Q: How does a small protein grip a surface where acidic side chains surround aromatic and aliphatic ones, beside a strand edge with backbone hydrogen bonds on offer? That is the problem posed by this site on bacterial D,D-heptose 1,7-bisphosphate phosphatase.

The target is: MRKAIFLDRDGTLNIDHGYVHEIDQFEFIAGSIEALRQLKQMGYLLILVTNQSGIARGYFSEEQFLQLTEWMDWSLADRGVDLDGIYYCPHHIDGKGEYKQECDCRKPKPGMLLQAIKELDIDPIKSIMIGDKTEDILAGKSANIATTVLVRTGKPITPEGKKLANYVVDSITELPKLLNRLKN

The starting 70-residue minibinder is: MTEAEREFLRSLGPEREEDGEIFLRFLRQAAKIRMAGSADHSPAEAILEEARERLGDRFEEFRRRYLARR

Predicted complex (target, then binder):
Amino acid sequence: MRKAIFLDRDGTLNIDHGYVHEIDQFEFIAGSIEALRQLKQMGYLLILVTNQSGIARGYFSEEQFLQLTEWMDWSLADRGVDLDGIYYCPHHIDGKGEYKQECDCRKPKPGMLLQAIKELDIDPIKSIMIGDKTEDILAGKSANIATTVLVRTGKPITPEGKKLANYVVDSITELPKLLNRLKN
Amino acid sequence: MTEAEREFLRSLGPEREEDGEIFLRFLRQAAKIRMAGSADHSPAEAILEEARERLGDRFEEFRRRYLARR
Repeated sequence: MRKAIFLDRDGTLNIDHGYVHEIDQFEFIAGSIEALRQLKQMGYLLILVTNQSGIARGYFSEEQFLQLTEWMDWSLADRGVDLDGIYYCPHHIDGKGEYKQECDCRKPKPGMLLQAIKELDIDPIKSIMIGDKTEDILAGKSANIATTVLVRTGKPITPEGKKLANYVVDSITELPKLLNRLKN
Repeated sequence: MTEAEREFLRSLGPEREEDGEIFLRFLRQAAKIRMAGSADHSPAEAILEEARERLGDRFEEFRRRYLARR
């Protein structure tokens, strides 16, 4: 079984400008690429797990999302970061057409994490969930991820989120140092 | 890169090697992007359809050659 970093996209990897779906809207958070490279060097799989309700709401198409995601993936690879899995949820109960549904995959539900754990043979006990919202922490806990981390680079951290998360850091850039300190 | 991937690229010769590398990148990308909550491979199929548009007639030839060496 492999150890993994489960990470959110908006507010953790890139700046959350709201419904980011085009290349010129996408800005990596400063230092995030280098942090991911260090986490790969530490032996972690990198698994992106993202809610994309903008698809369900009709604000942008699944094709637009996939094209942006392809660019992001290749951009990271050119900088020495190879993601091991990208899981997204295009659903919402208030959505349109095939995307209108109540699903088990939209965070805070654990479905994306559970799917990745099964498909990639991940050990949740050795793994980390990092995100900017309480729903990220809840999804991680529901998937039995041993370590949950909130970042301050996205939505404001709530008192509830702070109580639930194992750690709070200013940015994903602090995660490699945090994990080195936790090695015992 | 796996040995099967190296063997595939060698089989194409130097004039097609760049397109072969593009093909392998699309295969890898299709394998890693998942629409959650489903065994449905629609996102993977969409990425492979883009690969067909990029590579034209070479896509099916490359896919056949690659599968034969695995």

A: It has to bury nonpolar surface while finding partners for the polar groups it covers. All structures and binding effects here are predicted, not measured. Each design is built on the current lead and compared with it, and substitutions carry forward only when the lead changes.

Q: What do K32R and I47K do to the starting binder?

A: The design is predicted to bind more weakly. Binder Lys32, ending the second helix, forms a salt bridge with target Asp73 and hydrogen-bonds to the backbones of Leu83 and Ile86; binder Ile47 has no consistent contact. The variant's pose is uncertain, and either substitution could be responsible.

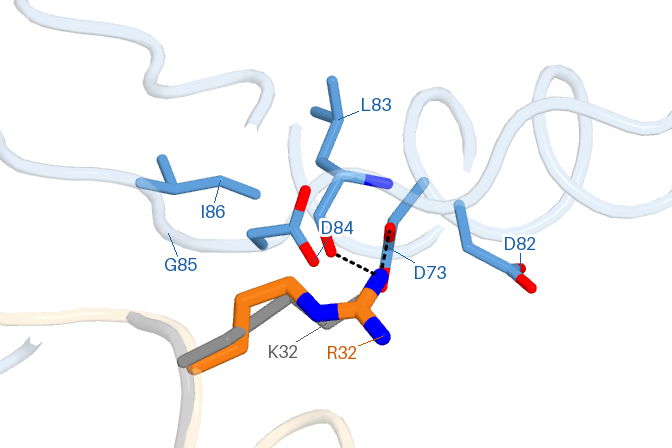
K32R near target Asp73, Leu83 and Ile86, with the old side chain gray, the new one orange and target residues blue. These views use one predicted model apiece and draw its polar contacts as dashes; some don't hold up in repeat predictions, and the text doesn't count them.

Q: And F26P, in that same helix?

A: It is predicted to be harmful, and leaves no reliable pose. Binder Phe26 only grazes target Trp74, so the likelier cause is proline, which lacks an amide hydrogen, disrupting the helix.

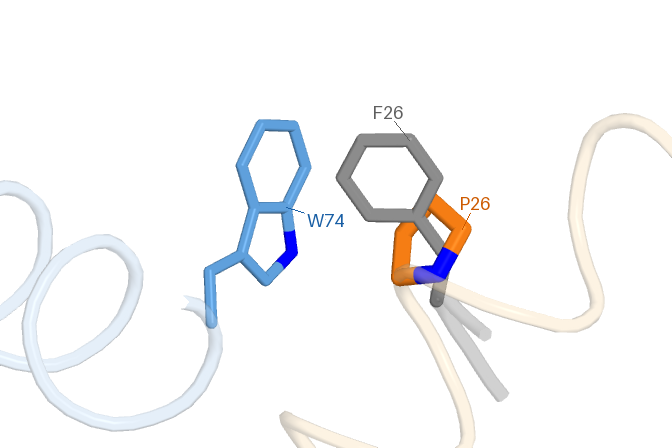
F26P beside target Trp74.

Q: What about Q29E with A36G?

A: The modelled interface deteriorates, and the binder's placement becomes doubtful. Binder Gln29 hydrogen-bonds to the backbone of target Glu70, where another acid might be repelled. Binder Ala36, in a loop, rests against target Cys105 and Met112, and glycine removes its methyl group. Either could matter.

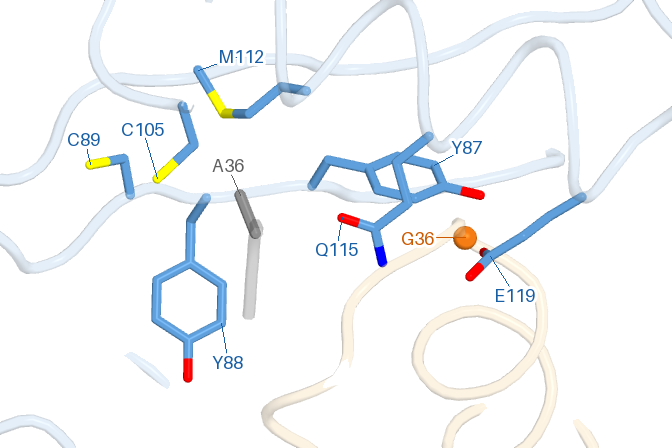
A36G on the earlier pose, near target Tyr88, Cys105 and Met112.

Q: How does R34L fare?

A: It is predicted to bind much more weakly. Arg34, on the binder's strand, pairs its backbone with target Ile86 and Tyr88, lies against Tyr87 and forms a salt bridge with Glu119. No dependable pose emerges for leucine, which presumably lacks the necessary reach and charge.

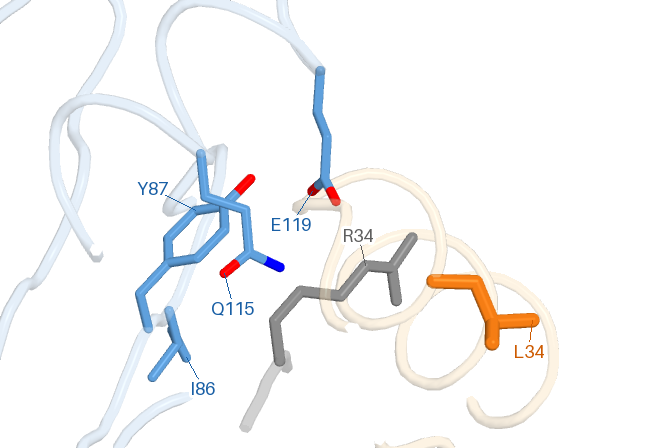
R34L on the earlier pose, near target Tyr87 and Glu119.

Q: And its neighbor, with M35H?

A: The modelled interface improves, making this the current lead. Binder Met35 lies against target Tyr88 and Pro90; histidine keeps both and adds His91, perhaps because a compact polar ring suits this partly polar spot. Binder Gln29 also gains a hydrogen bond to target Asp73.

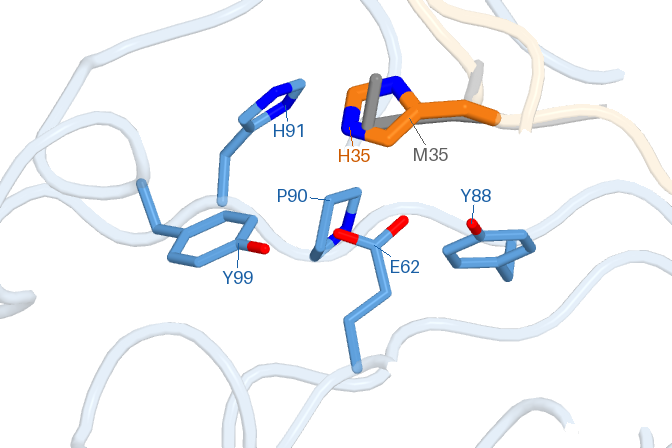
M35H near target Tyr88, Pro90 and His91.

Q: What follows from R25E and A36H?

A: Much weaker binding is predicted, with no trustworthy pose. Binder Arg25, in the second helix, lies on target Trp74 and pairs with Asp78, which glutamate would likely repel. Histidine may also crowd the space binder Ala36 occupies.

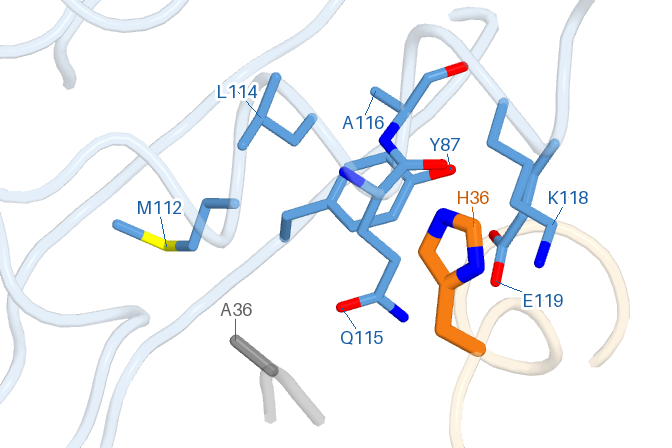
A36H on the earlier pose, near target Tyr87, Met112 and Gln115.

Q: What does Q29L do?

A: It is predicted to be harmless, but no better, so the lead stands. Leucine trades the glutamine's hydrogen bonds for packing against target Glu70 and Asp73, and binder Ile22, Phe26 and Pro43 gain contacts. These effects apparently balance.

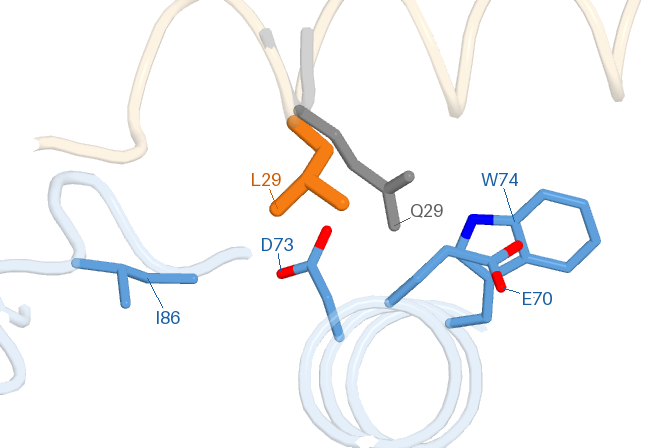
Q29L near target Glu70 and Asp73.

Q: How about F26R with R54N?

A: The modelled interface deteriorates sharply. Binder Phe26 skims target Glu70, while arginine merely brushes Trp74 and finds no salt bridge. In the binder's third helix, Asn54 loses the arginine's faint touch on Trp74. Such small contact changes don't explain the loss.

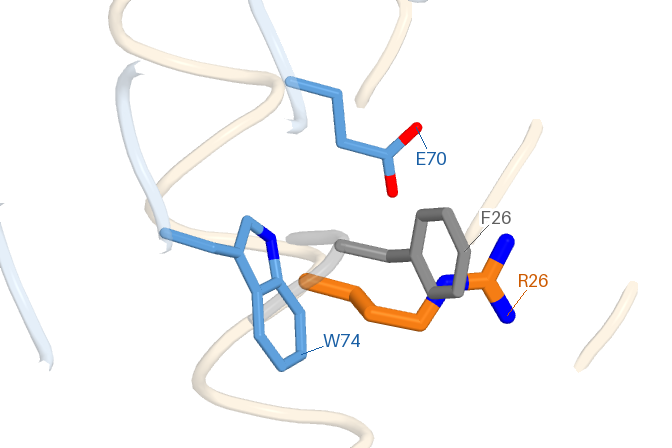
F26R near target Glu70 and Trp74.

Q: And R34M with A36S?

A: Together they are predicted to be very harmful. Binder Met34 holds no lasting contact, and Ser36 only brushes target Tyr87, Tyr88 and Gln115. Both positions lose their backbone hydrogen bonds, suggesting that strand pairing depends on the side chains too.

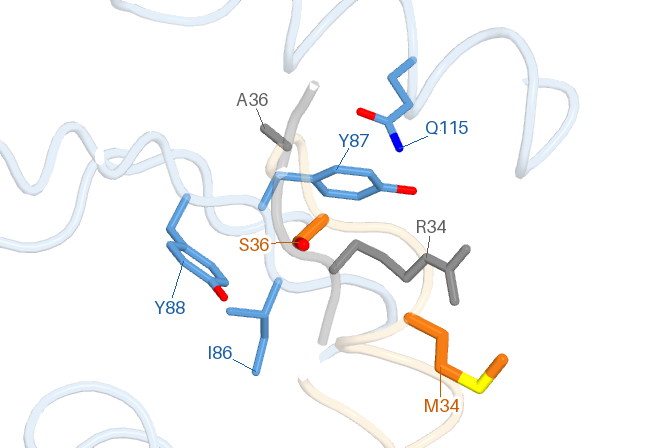
R34M and A36S near target Ile86, Tyr87, Tyr88 and Gln115, with the old binder laid onto the new pose.

Q: What happens with H35G and P43I?

A: Predicted binding is about unchanged, and neither is kept. Binder Gly35 gives up the histidine's packing, scarcely touching target Tyr88, and binder Ala36 loses target Met112. Ile43, in the third helix, meets target Leu66 as proline does. The contacts don't show why this costs so little.

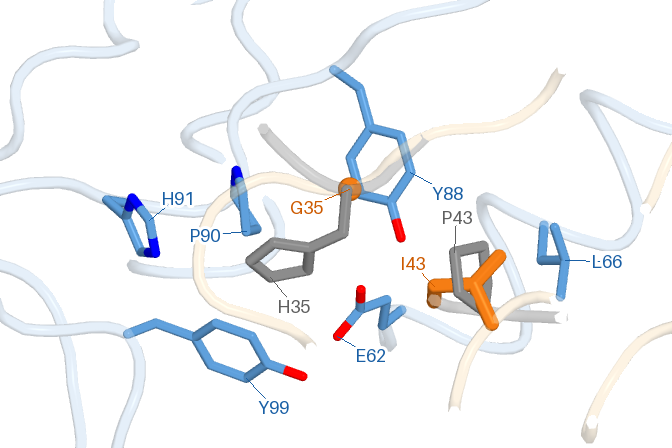
H35G and P43I near target Leu66, Tyr88, Pro90 and His91.

Q: What about I22F with H35F?

A: This design is predicted to bind far more weakly. Yet binder Phe22, in the second helix, turns a glancing contact with target Trp74 into packing, and Phe35 adds target Glu62 and Tyr99 to the histidine's partners. Covering Glu62 with a nonpolar ring might be costly, but neither substitution is isolated.

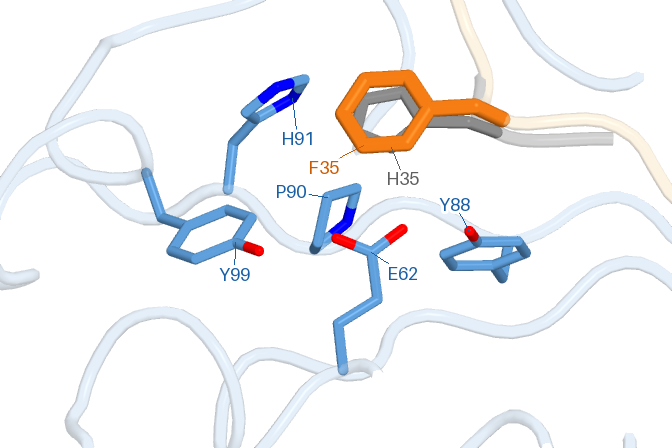
H35F near target Glu62, Tyr88, Pro90, His91 and Tyr99.

Q: And F26Y together with Q29L?

A: Tighter binding is predicted, and both join the current lead. Where phenylalanine hardly reaches target Glu70, binder Tyr26 hydrogen-bonds to it and packs against both it and Trp74. Leu29 again swaps hydrogen bonds for packing on target Glu70 and Asp73. Since Q29L alone is neutral, the tyrosine probably supplies the gain, at least alongside leucine.

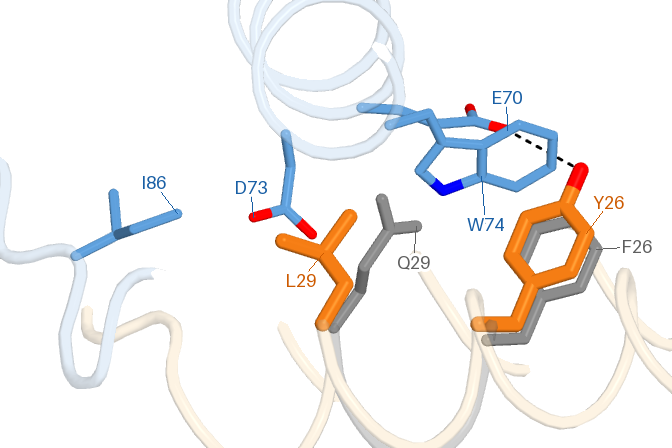
F26Y and Q29L near target Glu70, Asp73 and Trp74.

Q: What does P43F bring?

A: The modelled interface deteriorates greatly. Phenylalanine touches the same target residues as proline, Leu66 and Tyr88. Elsewhere, binder Lys32 and Ile47 gain contacts while Arg25 loses a hydrogen bond to the backbone of target Trp74. The bulky ring may nudge the binder out of its best fit.

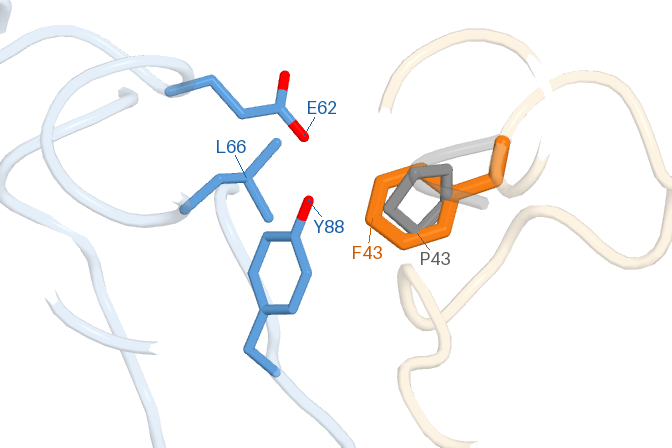
P43F near target Glu62, Leu66 and Tyr88.

Q: How do R10E and A39P fare?

A: They are predicted to be harmless, without earning a place in the lead. Binder position 10, in the first helix, stays clear of the target, and Pro39, in the loop, loses only the alanine's light touch on target His91. Binder Arg25 loses its hydrogen bond to target Trp74 at no evident cost.

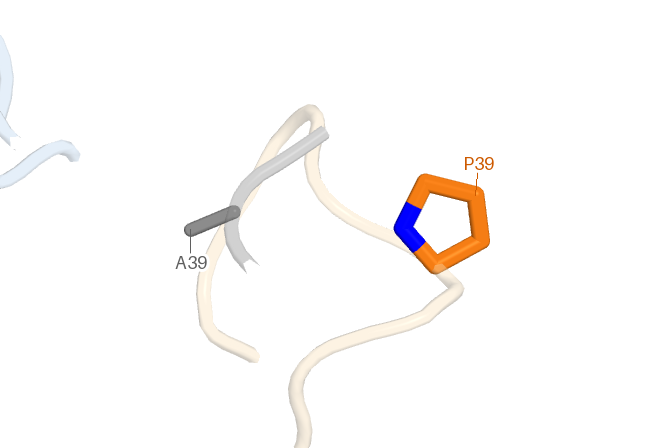
A39P with the old binder laid onto the new pose, and no target residue close enough to draw.

Q: And H41N with P43A?

A: The pair is predicted to be helpful and enters the current lead. In the binder's loop, Asn41 gives up the histidine's hydrogen bond to target Glu62, while Ala43 keeps target Tyr88 but releases Leu66. Binder His35 now hydrogen-bonds to target Glu62 and His91. Smaller neighbors may let it settle, though the credit cannot be divided.

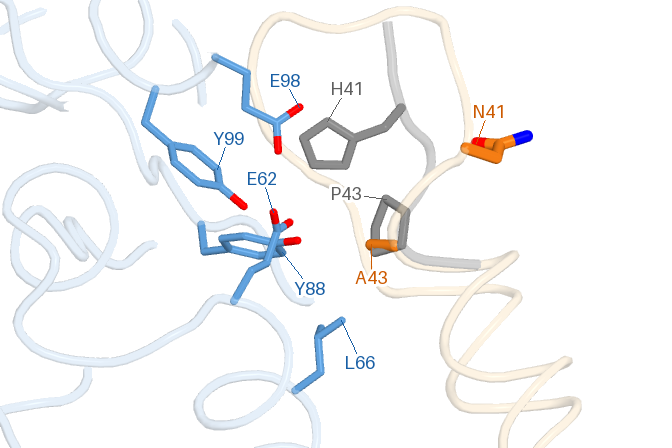
H41N and P43A near target Glu62, Leu66 and Tyr88.

Q: What about A36L with A43L?

A: Binding is predicted to be much weaker, and the pose shifts. Binder Leu36 touches target Cys105, Gly111 and Gln115 but loses Met112 and the backbone bond to Tyr88; Leu43 regains target Leu66. Binder Arg25 switches from target Asp78 to Glu70, which Tyr26 releases. Added bulk plausibly displaces the binder.

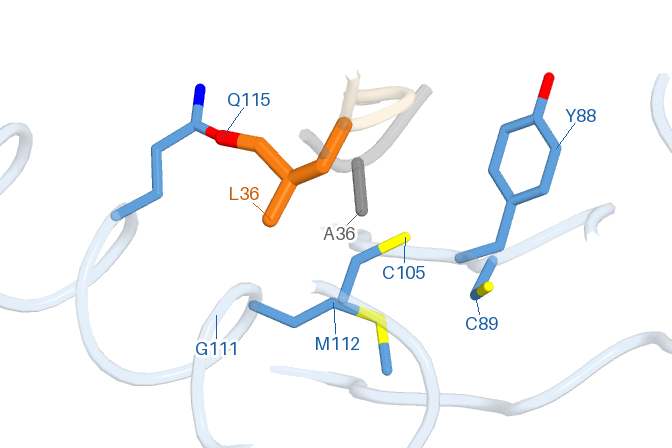
A36L near target Tyr88, Cys105, Met112 and Gln115.

Q: And A36F?

A: The modelled interface deteriorates. The ring adds target Asp104, Gly111 and Gln115 to the alanine's packing partners, but the backbone bond to Tyr88 disappears, as does binder His35's hydrogen bond to target His91. Extra packing apparently cannot repay the disturbed strand pairing.

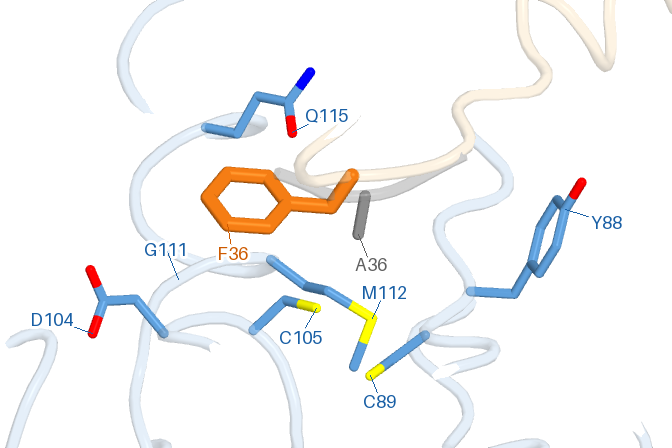
A36F near target Tyr88, Asp104, Cys105, Met112 and Gln115.

Q: Which design comes out best overall?

A: The one carrying F26Y, Q29L, M35H, H41N and P43A. It is predicted to bind far more tightly than the start, with a confidently modelled interface.

Its sequence is: MTEAEREFLRSLGPEREEDGEIFLRYLRLAAKIRHAGSADNSAAEAILEEARERLGDRFEEFRRRYLARR

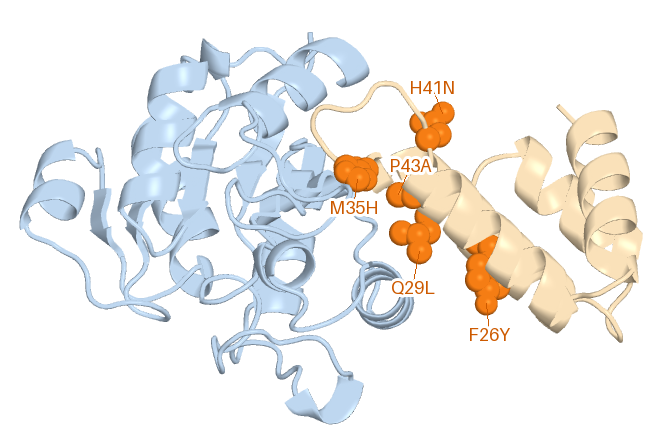
The final complex, with the target pale blue, the binder pale orange and side chains differing from the start as orange spheres.

Q: So what does this target want from a binder?

A: The predictions favor backbone pairing of binder residues 32 to 36 with target Ile86 and Tyr88. Along that stretch, they favor Lys32 and Arg34 facing target Asp73 and Glu119, a nonpolar Ile33 against Leu66, Ile86 and Tyr88, a hydrogen-bonding His35 near Glu62 and His91, and a small Ala36 against Cys105 and Met112.

On the binder's second helix, they favor Arg25 paired with target Asp78 and Tyr26 spanning Glu70 and Trp74, while position 29 accepts glutamine or leucine. Alanine at 43, accompanied by Asn41, also suits the models.

They argue against proline at 26, leucine at 34, and phenylalanine at 36 or 43. Less certainly, since these changes come in pairs, they disfavor acids at 25 or 29 and other replacements for Ala36. Extra contacts alone do not promise tighter predicted binding.